# Fitting a minibinder to a Pseudomonas LprI-like protein

A phenylalanine offers its flat aromatic ring from one helix of our target, a lysozyme inhibitor LprI-like N-terminal domain-containing protein from Pseudomonas. Facing it is a 63-residue minibinder, which meets the site with two helices and the loop between them.

Target sequence: MMRCLAVLCAVVFSLHASAEDKYSAEYDACVEKSEGITSNLNDCNSKELALQNTRLNESYKAAIGALSDEQKTQLRDAQRLWVKYRDANCFMYYHFSGGTMDQINGAGCMLTMTIDRTEELKWFAETGE

Starting binder: EETTKELLVELLSQMDEVAKKIDPEDDDKFFKAAALGQQIMMKIMAGDDAYKTKKDELFALVQ

Predicted complex (target, then binder):
Amino acid sequence: MMRCLAVLCAVVFSLHASAEDKYSAEYDACVEKSEGITSNLNDCNSKELALQNTRLNESYKAAIGALSDEQKTQLRDAQRLWVKYRDANCFMYYHFSGGTMDQINGAGCMLTMTIDRTEELKWFAETGE
Amino acid sequence: EETTKELLVELLSQMDEVAKKIDPEDDDKFFKAAALGQQIMMKIMAGDDAYKTKKDELFALVQ
Repeated sequence: MMRCLAVLCAVVFSLHASAEDKYSAEYDACVEKSEGITSNLNDCNSKELALQNTRLNESYKAAIGALSDEQKTQLRDAQRLWVKYRDANCFMYYHFSGGTMDQINGAGCMLTMTIDRTEELKWFAETGE
Repeated sequence: EETTKELLVELLSQMDEVAKKIDPEDDDKFFKAAALGQQIMMKIMAGDDAYKTKKDELFALVQ
């Protein structure tokens, strides 16, 4: 009986982790259609980033709504520092080599950091209740 | 290239100045500024002169 409960908990964690699709189906289709052409990939990344920014803002607002006044102030400060850090960090990618891959790597940096922060903000929103 | 790099460096400084002028509790304005900063950066990298219009929008947030 105890071992069955442990297995059930592990299954729940696995399903939760595997059920999260970080990128939209529209992004996946766009990348497939791009055939690896830089300008097409840039368009895909631009559209996906707009979506992920919307998700980031939604998760941020949910976290703010779930937090105490003191925690709201702390999160607002952290979010401002995080945006500044993201922009500075991804700046490294945007001019790293001087080649055409810099555009793709910089957009990848923006997407990855935005998605990861969204997941962290969701945790704040769910846990702060 | 050097011109693109100079534009990005200038943008980072401008984003910092704009962020300092936004009321700490104005979450919507902060989100708009952050999203505009990303859009400006991507347009600069693509050689799209529309980044100038987006930069005007960014500064308008704090007029």

All structures and outcomes here are computational predictions, and real binding may differ. Each step changes the binder, starting from the best design so far. Contact partners always belong to the target.

## 1. Position 16

Aspartate 16, which forms a salt bridge from the first helix to the target's Lys84, changes to isoleucine. In the model, this appears to impair binding greatly. Ile16 finds no steady partner, and its hydrocarbon side chain probably cannot make up for the lost charge pair.

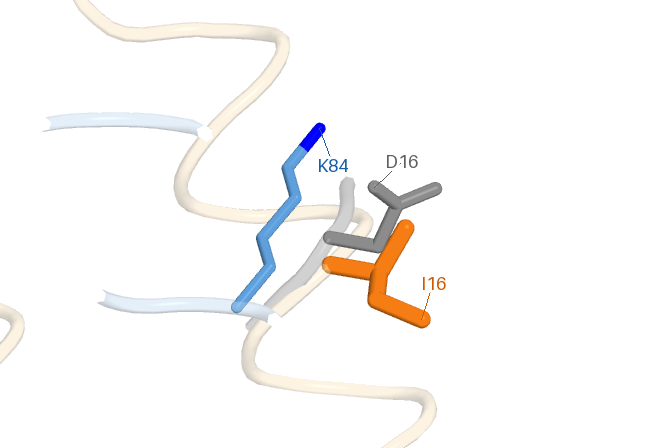
Aspartate 16 to isoleucine beside Lys84, with the old side chain gray, the new one orange and the target blue. Throughout, dashed lines are the polar contacts of just the one model drawn; the description keeps to bonds found in a majority of the models.

## 2. Positions 23, 27 and 30

We change aspartate 23 to asparagine, aspartate 27 to glutamate and phenylalanine 30 to leucine. Asp23 has a backbone hydrogen bond to Arg80, Asp27 hydrogen-bonds to Tyr60 and pairs with Arg76, and Phe30 lies against Gln79, Arg80 and Val83.

Set against the starting design, the variant is a weaker predicted binder. Glu27 keeps the salt bridge, but both hydrogen bonds go, and Leu30 only grazes Arg80. Any of these losses could be responsible.

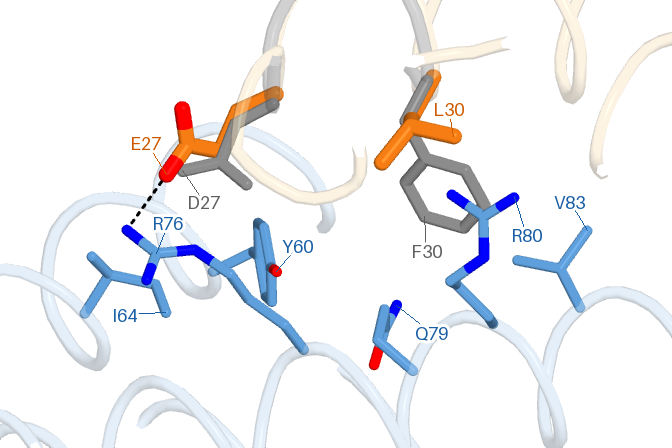
Aspartate 27 to glutamate and phenylalanine 30 to leucine, near Tyr60, Arg76 and Arg80.

## 3. Positions 8, 25 and 30

Next come leucine 8 to valine, glutamate 25 to lysine and phenylalanine 30 to proline. Leu8 touches Phe91, Glu25 skims Arg76, and Phe30 covers the patch around Val83.

The prediction labels this set affinity-neutral. Val8 and Lys25 keep the old partners, while Pro30 merely brushes Arg80. New contacts, including the binder's Met41 with Asp87 and Phe91, may offset the missing ring.

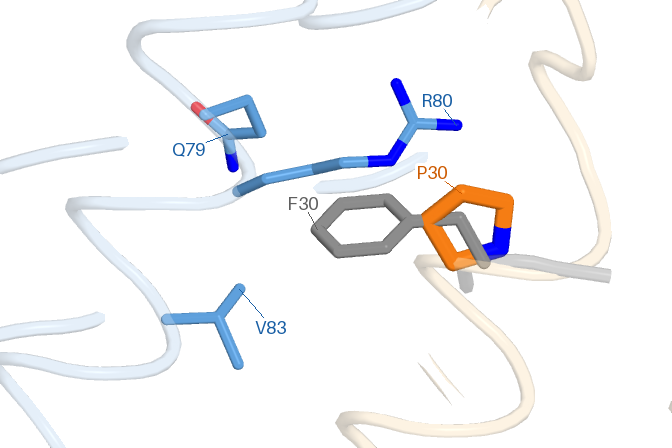
Phenylalanine 30 to proline, with Gln79, Arg80 and Val83.

## 4. Positions 27 and 31

We try aspartate 27 to phenylalanine and phenylalanine 31 to tyrosine. The old residues meet Tyr60 and Arg76, and Asn53 and Asn57, respectively.

In predicted binding, the variant is severely impaired. The model cannot place it reliably. Trading Asp27's polar bonds for bulk is a plausible cause, though Tyr31 may contribute.

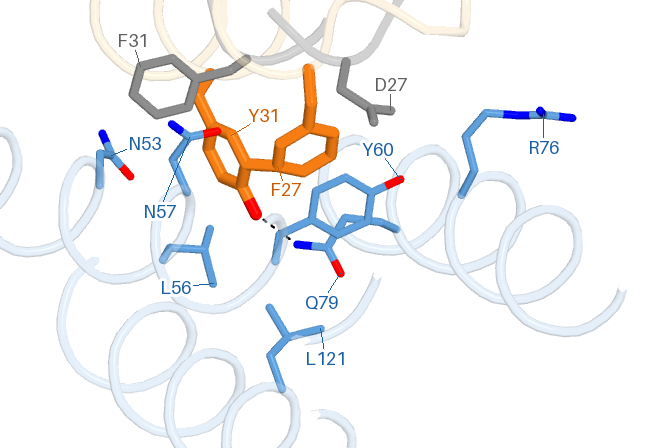
Aspartate 27 to phenylalanine and phenylalanine 31 to tyrosine, near Asn57, Tyr60 and Arg76.

## 5. Positions 8 and 38

Here we change leucine 8 to alanine and glutamine 38 to threonine. Leu8 meets Phe91, while Gln38, on the second helix, touches Leu49, Arg86 and Met110 and hydrogen-bonds to Asn53.

For this variant, the model suggests, binding improves, and both changes carry forward. Ala8 still reaches Phe91, and Thr38 keeps Leu49, Met110 and the Asn53 bond. The binder's Ala35 now touches Asn53, and its Gln39 bonds to Ser46. Shorter side chains may let the helices settle closer, though neither change is tested alone.

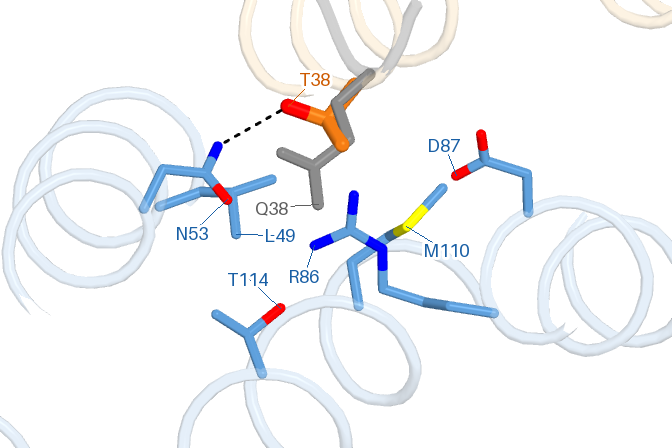
Glutamine 38 to threonine, among Leu49, Asn53, Arg86 and Met110.

## 6. Position 35

Alanine 35, resting against Asn53, changes to glutamate. This appears to impair predicted binding. Glu35 only skims Ala50 and Asn53, and the binder's Thr38 loses its hydrogen bond. The space seems too tight for a long side chain.

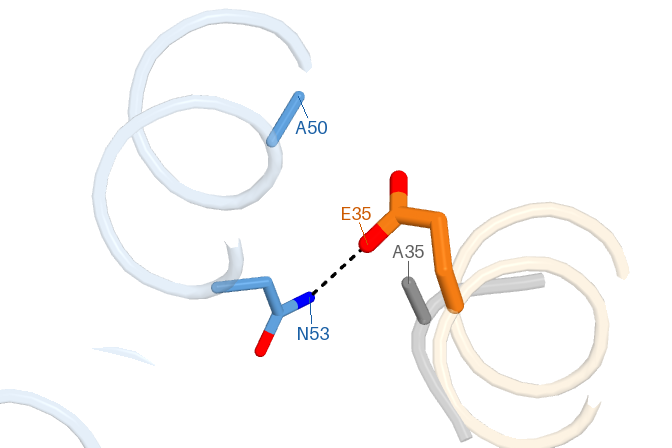
Alanine 35 to glutamate, with Ala50 and Asn53.

## 7. Position 42

Methionine 42, which spans the target's Asn45, Ser46, Leu49 and Ala107, changes to valine. Compared with the best design so far, this is a far weaker binder in the model. Val42 makes only glancing contacts, and the binder's Gln39 lets go of Ser46. A short, branched residue probably lacks the necessary reach.

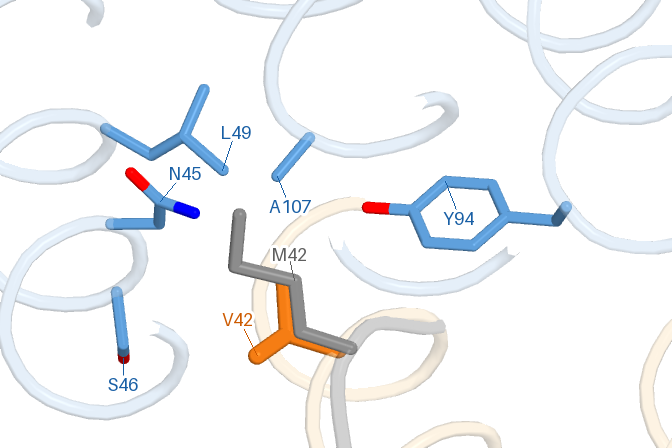
Methionine 42 to valine, near Asn45, Ser46, Leu49 and Ala107.

## 8. Positions 22 and 27

We pair isoleucine 22 to lysine with aspartate 27 to serine. Ile22 brushes Arg80 from the loop, and Asp27 holds Tyr60 and Arg76.

The computed verdict is strongly affinity-reducing, with no dependable bound structure. Removing an acid and adding a base near the target's arginines may spoil the charge match.

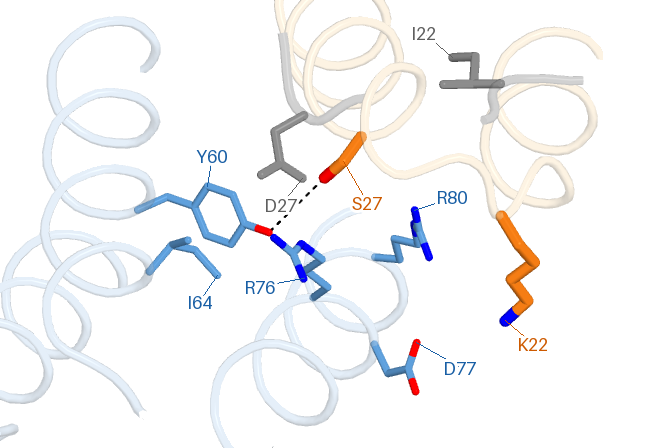
Isoleucine 22 to lysine and aspartate 27 to serine, near Tyr60, Arg76 and Arg80.

## 9. Positions 23 and 30

Aspartate 23 to asparagine now joins phenylalanine 30 to proline. Both old residues contact Arg80, and Phe30 also meets Gln79 and Val83.

As for binding, the variant is predicted to be badly impaired, and its placement is uncertain. Proline is tolerated in step 3, so Asn23, the combination or the changed background may explain the difference.

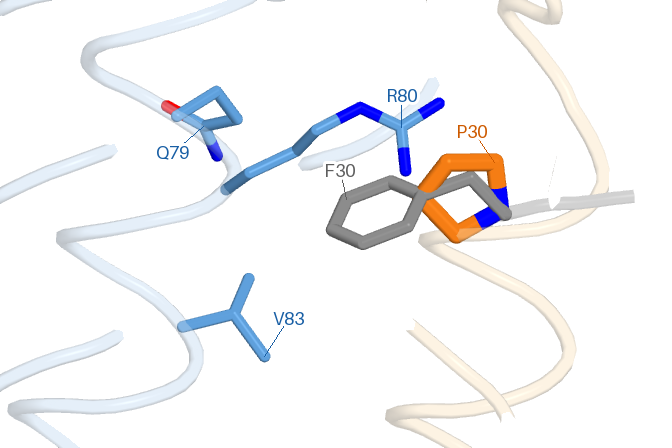
Phenylalanine 30 to proline, facing Gln79, Arg80 and Val83.

## 10. Position 46

Alanine 46, lightly touching the target's Asn42 and Gln103, changes to leucine. Predicted binding deteriorates sharply. Leu46 settles against Asn42, but the binder's Ala34 loses Val83, and its Ala35 and Thr38 lose Asn53. The extra bulk may lever the helix out of position.

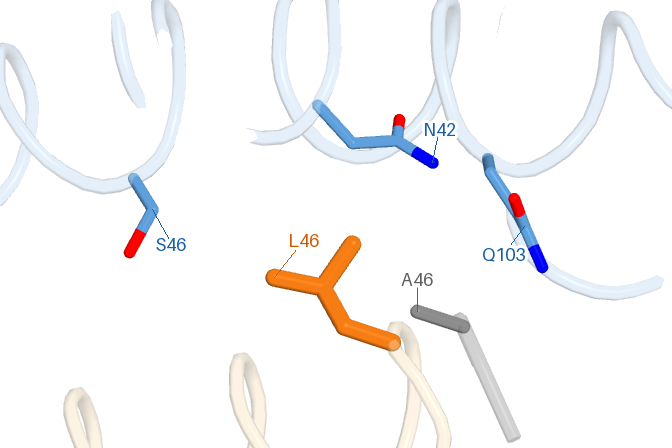
Alanine 46 to leucine, with Asn42, Ser46 and Gln103.

## 11. Positions 12, 24 and 30

We change leucine 12 to tyrosine, proline 24 to glutamine and phenylalanine 30 to aspartate. Leu12 touches Asp87 and Phe91, Pro24 has a backbone bond to Arg80, and Phe30 lies over Val83 and its neighbors.

Together these appear to weaken predicted binding drastically. No trustworthy complex emerges, so contacts cannot identify the cause, though a charge is chemically a poor partner for Val83.

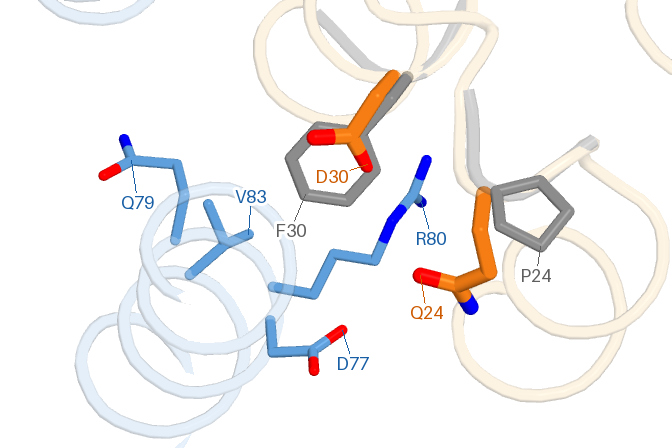
Phenylalanine 30 to aspartate and proline 24 to glutamine, overlaid on the earlier pose near Arg80 and Val83.

## 12. Position 31

Phenylalanine 31, which sits against Asn53 and Asn57, changes to methionine. Beside the best design so far, the variant is a stronger predicted binder, and Met31 stays. It leaves Asn53, keeps Asn57 and reaches Leu56, Tyr60 and Gln79. A flexible chain probably follows this surface better than a rigid ring.

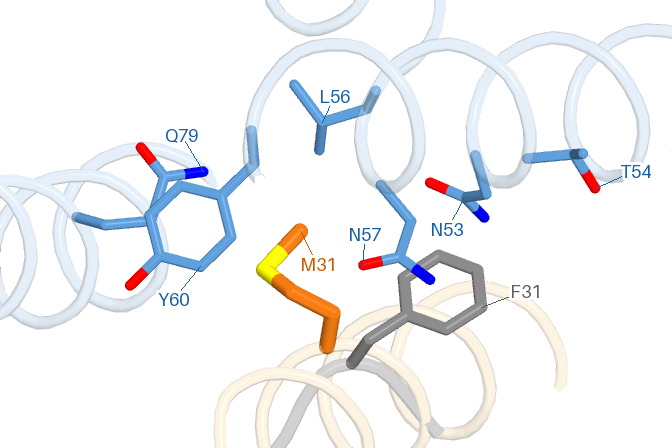
Phenylalanine 31 to methionine, among Leu56, Asn57, Tyr60 and Gln79.

## 13. Position 39

Glutamine 39, by now without a steady partner, changes to glutamate. The model rates this affinity-neutral. Glu39 also makes no lasting contact, which likely explains the indifference.

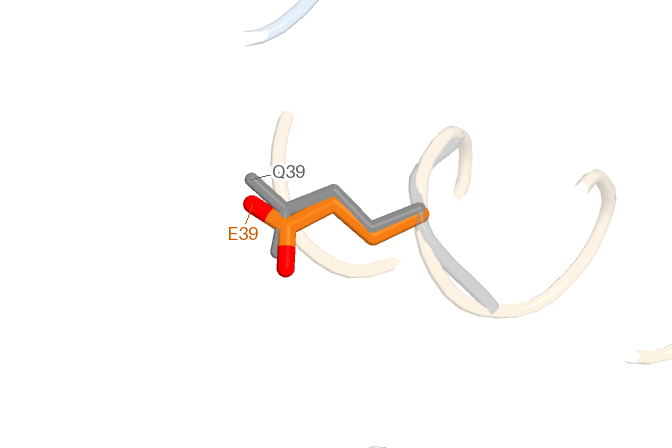
Glutamine 39 to glutamate, with no target residue close enough to draw.

## 14. Positions 12, 19 and 27

The changes are leucine 12 to isoleucine, alanine 19 to glutamate and aspartate 27 to glycine. Leu12 meets Asp87 and Phe91, Ala19 has a backbone bond to Arg80, and Asp27 grips Tyr60 and Arg76.

In computed binding, the variant is impaired. Glu19 gains salt bridges to Arg80 and Lys84, but Ile12 loses Asp87, and Gly27 gives up its predecessor's polar bonds. The new charge pairs apparently fail to cover these losses.

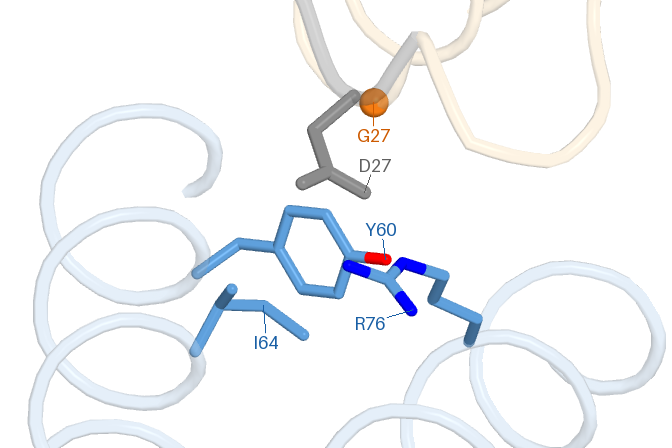
Aspartate 27 to glycine, with Tyr60, Ile64 and Arg76.

## 15. Positions 23 and 25

In the loop, we change aspartate 23 to histidine and glutamate 25 to glutamine. Asp23 now only grazes Arg80, while Glu25 leans on Arg76.

Binding is expected to stay about the same. His23 makes a backbone bond to Arg80, and Gln25 still meets Arg76, suggesting that neither acid is essential.

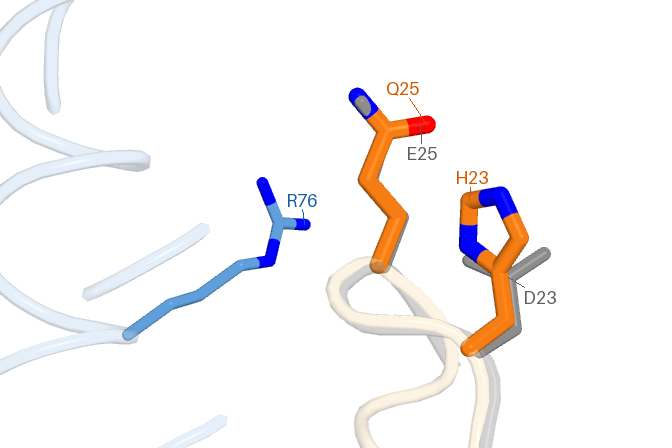
Aspartate 23 to histidine and glutamate 25 to glutamine, near Arg76.

## 16. Position 25

Glutamate 25, alongside Arg76, changes to lysine. This appears to have no real effect on modelled binding. Lys25 keeps the contact despite the reversed charge, so it probably depends on the side chain's carbon stem.

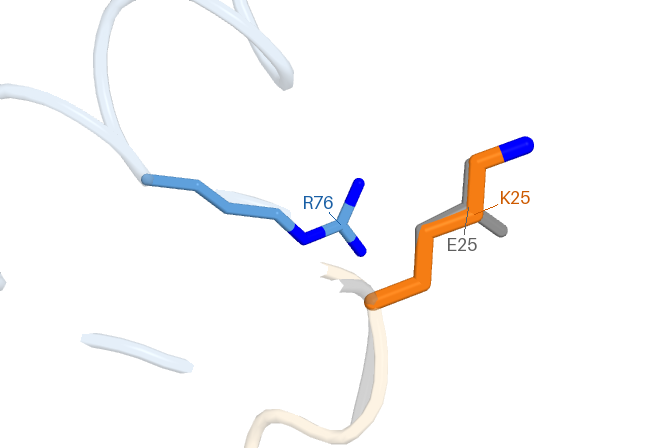
Glutamate 25 to lysine, beside Arg76.

## 17. Position 35

Alanine 35, still against Asn53, changes to arginine. Relative to the best design so far, this is a much weaker predicted binder. Arg35 just brushes Asn53 and Asn57, and the binder's Thr38 trades its Asn53 bond for one to Arg86. Since both charges fare poorly here, size is the likelier problem.

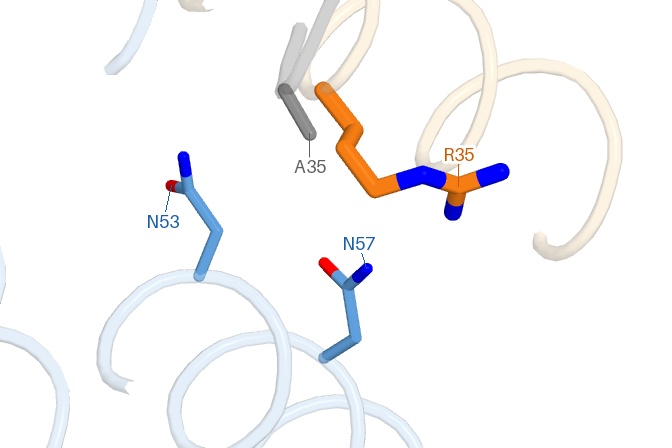
Alanine 35 to arginine, with Asn53 and Asn57.

## 18. Position 9

Valine 9, touching Phe91, changes to isoleucine. The predicted effect is affinity-neutral. Ile9 meets the same ring, and its extra carbon seems to add little.

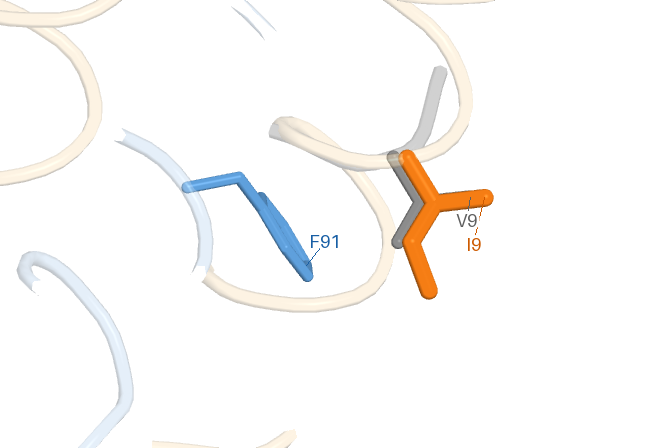
Valine 9 to isoleucine, beside Phe91.

## 19. Positions 9, 25 and 45

We combine valine 9 to glutamate, glutamate 25 to lysine and methionine 45 to alanine. Val9 touches Phe91, Glu25 meets Arg76, and Met45 lies against Tyr94 and His95.

Predicted binding is improved, and all three changes are kept. Glu9 has no steady partner, Lys25 retains Arg76, and Ala45 retains Tyr94. The binder's Thr4, Leu11 and Leu12 gain contacts with His95, Phe91 and Ala88, respectively, hinting that the first helix reseats. Lys25 is neutral alone, so the gain probably involves position 9, position 45 or both.

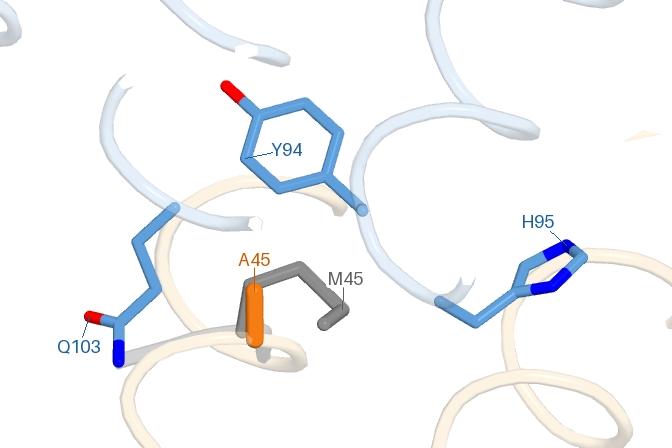
Methionine 45 to alanine, with Tyr94, His95 and Gln103.

## The resulting design

The best design overall carries Ala8, Glu9, Lys25, Met31, Thr38 and Ala45. It is predicted to bind far better than the start, with a confidently modelled interface.

Final binder: EETTKELAEELLSQMDEVAKKIDPKDDDKFMKAAALGTQIMMKIAAGDDAYKTKKDELFALVQ

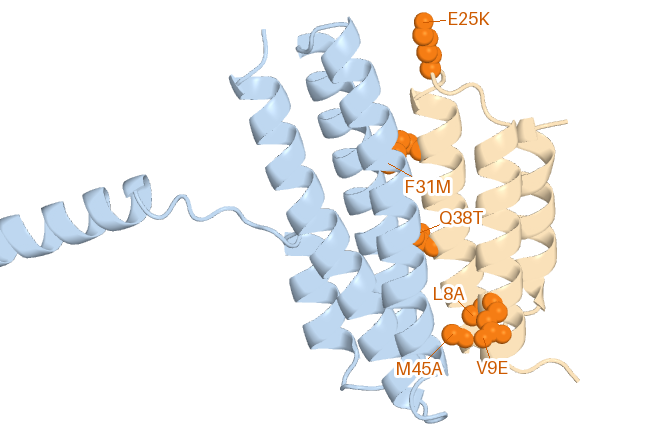
The final complex, with the target pale blue, the binder pale orange and the changed side chains as orange spheres.

## What this target wants

The predictions favor acids facing the target's basic residues: Asp16 for Lys84, and Asp27 for Arg76 and nearby Tyr60. Every variant replacing Asp27 fares worse, although each includes other changes.

They also favor flexible methionines at binder positions 31 and 42, and nonpolar cover for the target's Phe91 from Leu11, Leu12 and Met41. Phe30 remains the safer partner for Val83. Compact Thr38, bonded to Asn53, belongs to a favored combination, as do Ala8 and Ala45, while positions 25 and 39 tolerate changes of charge.

The models argue against removing the acids at 16 and 27, shortening Met42 to valine, or putting bulky side chains at binder positions 35 and 46, where alanine seems to leave the helix room to sit close.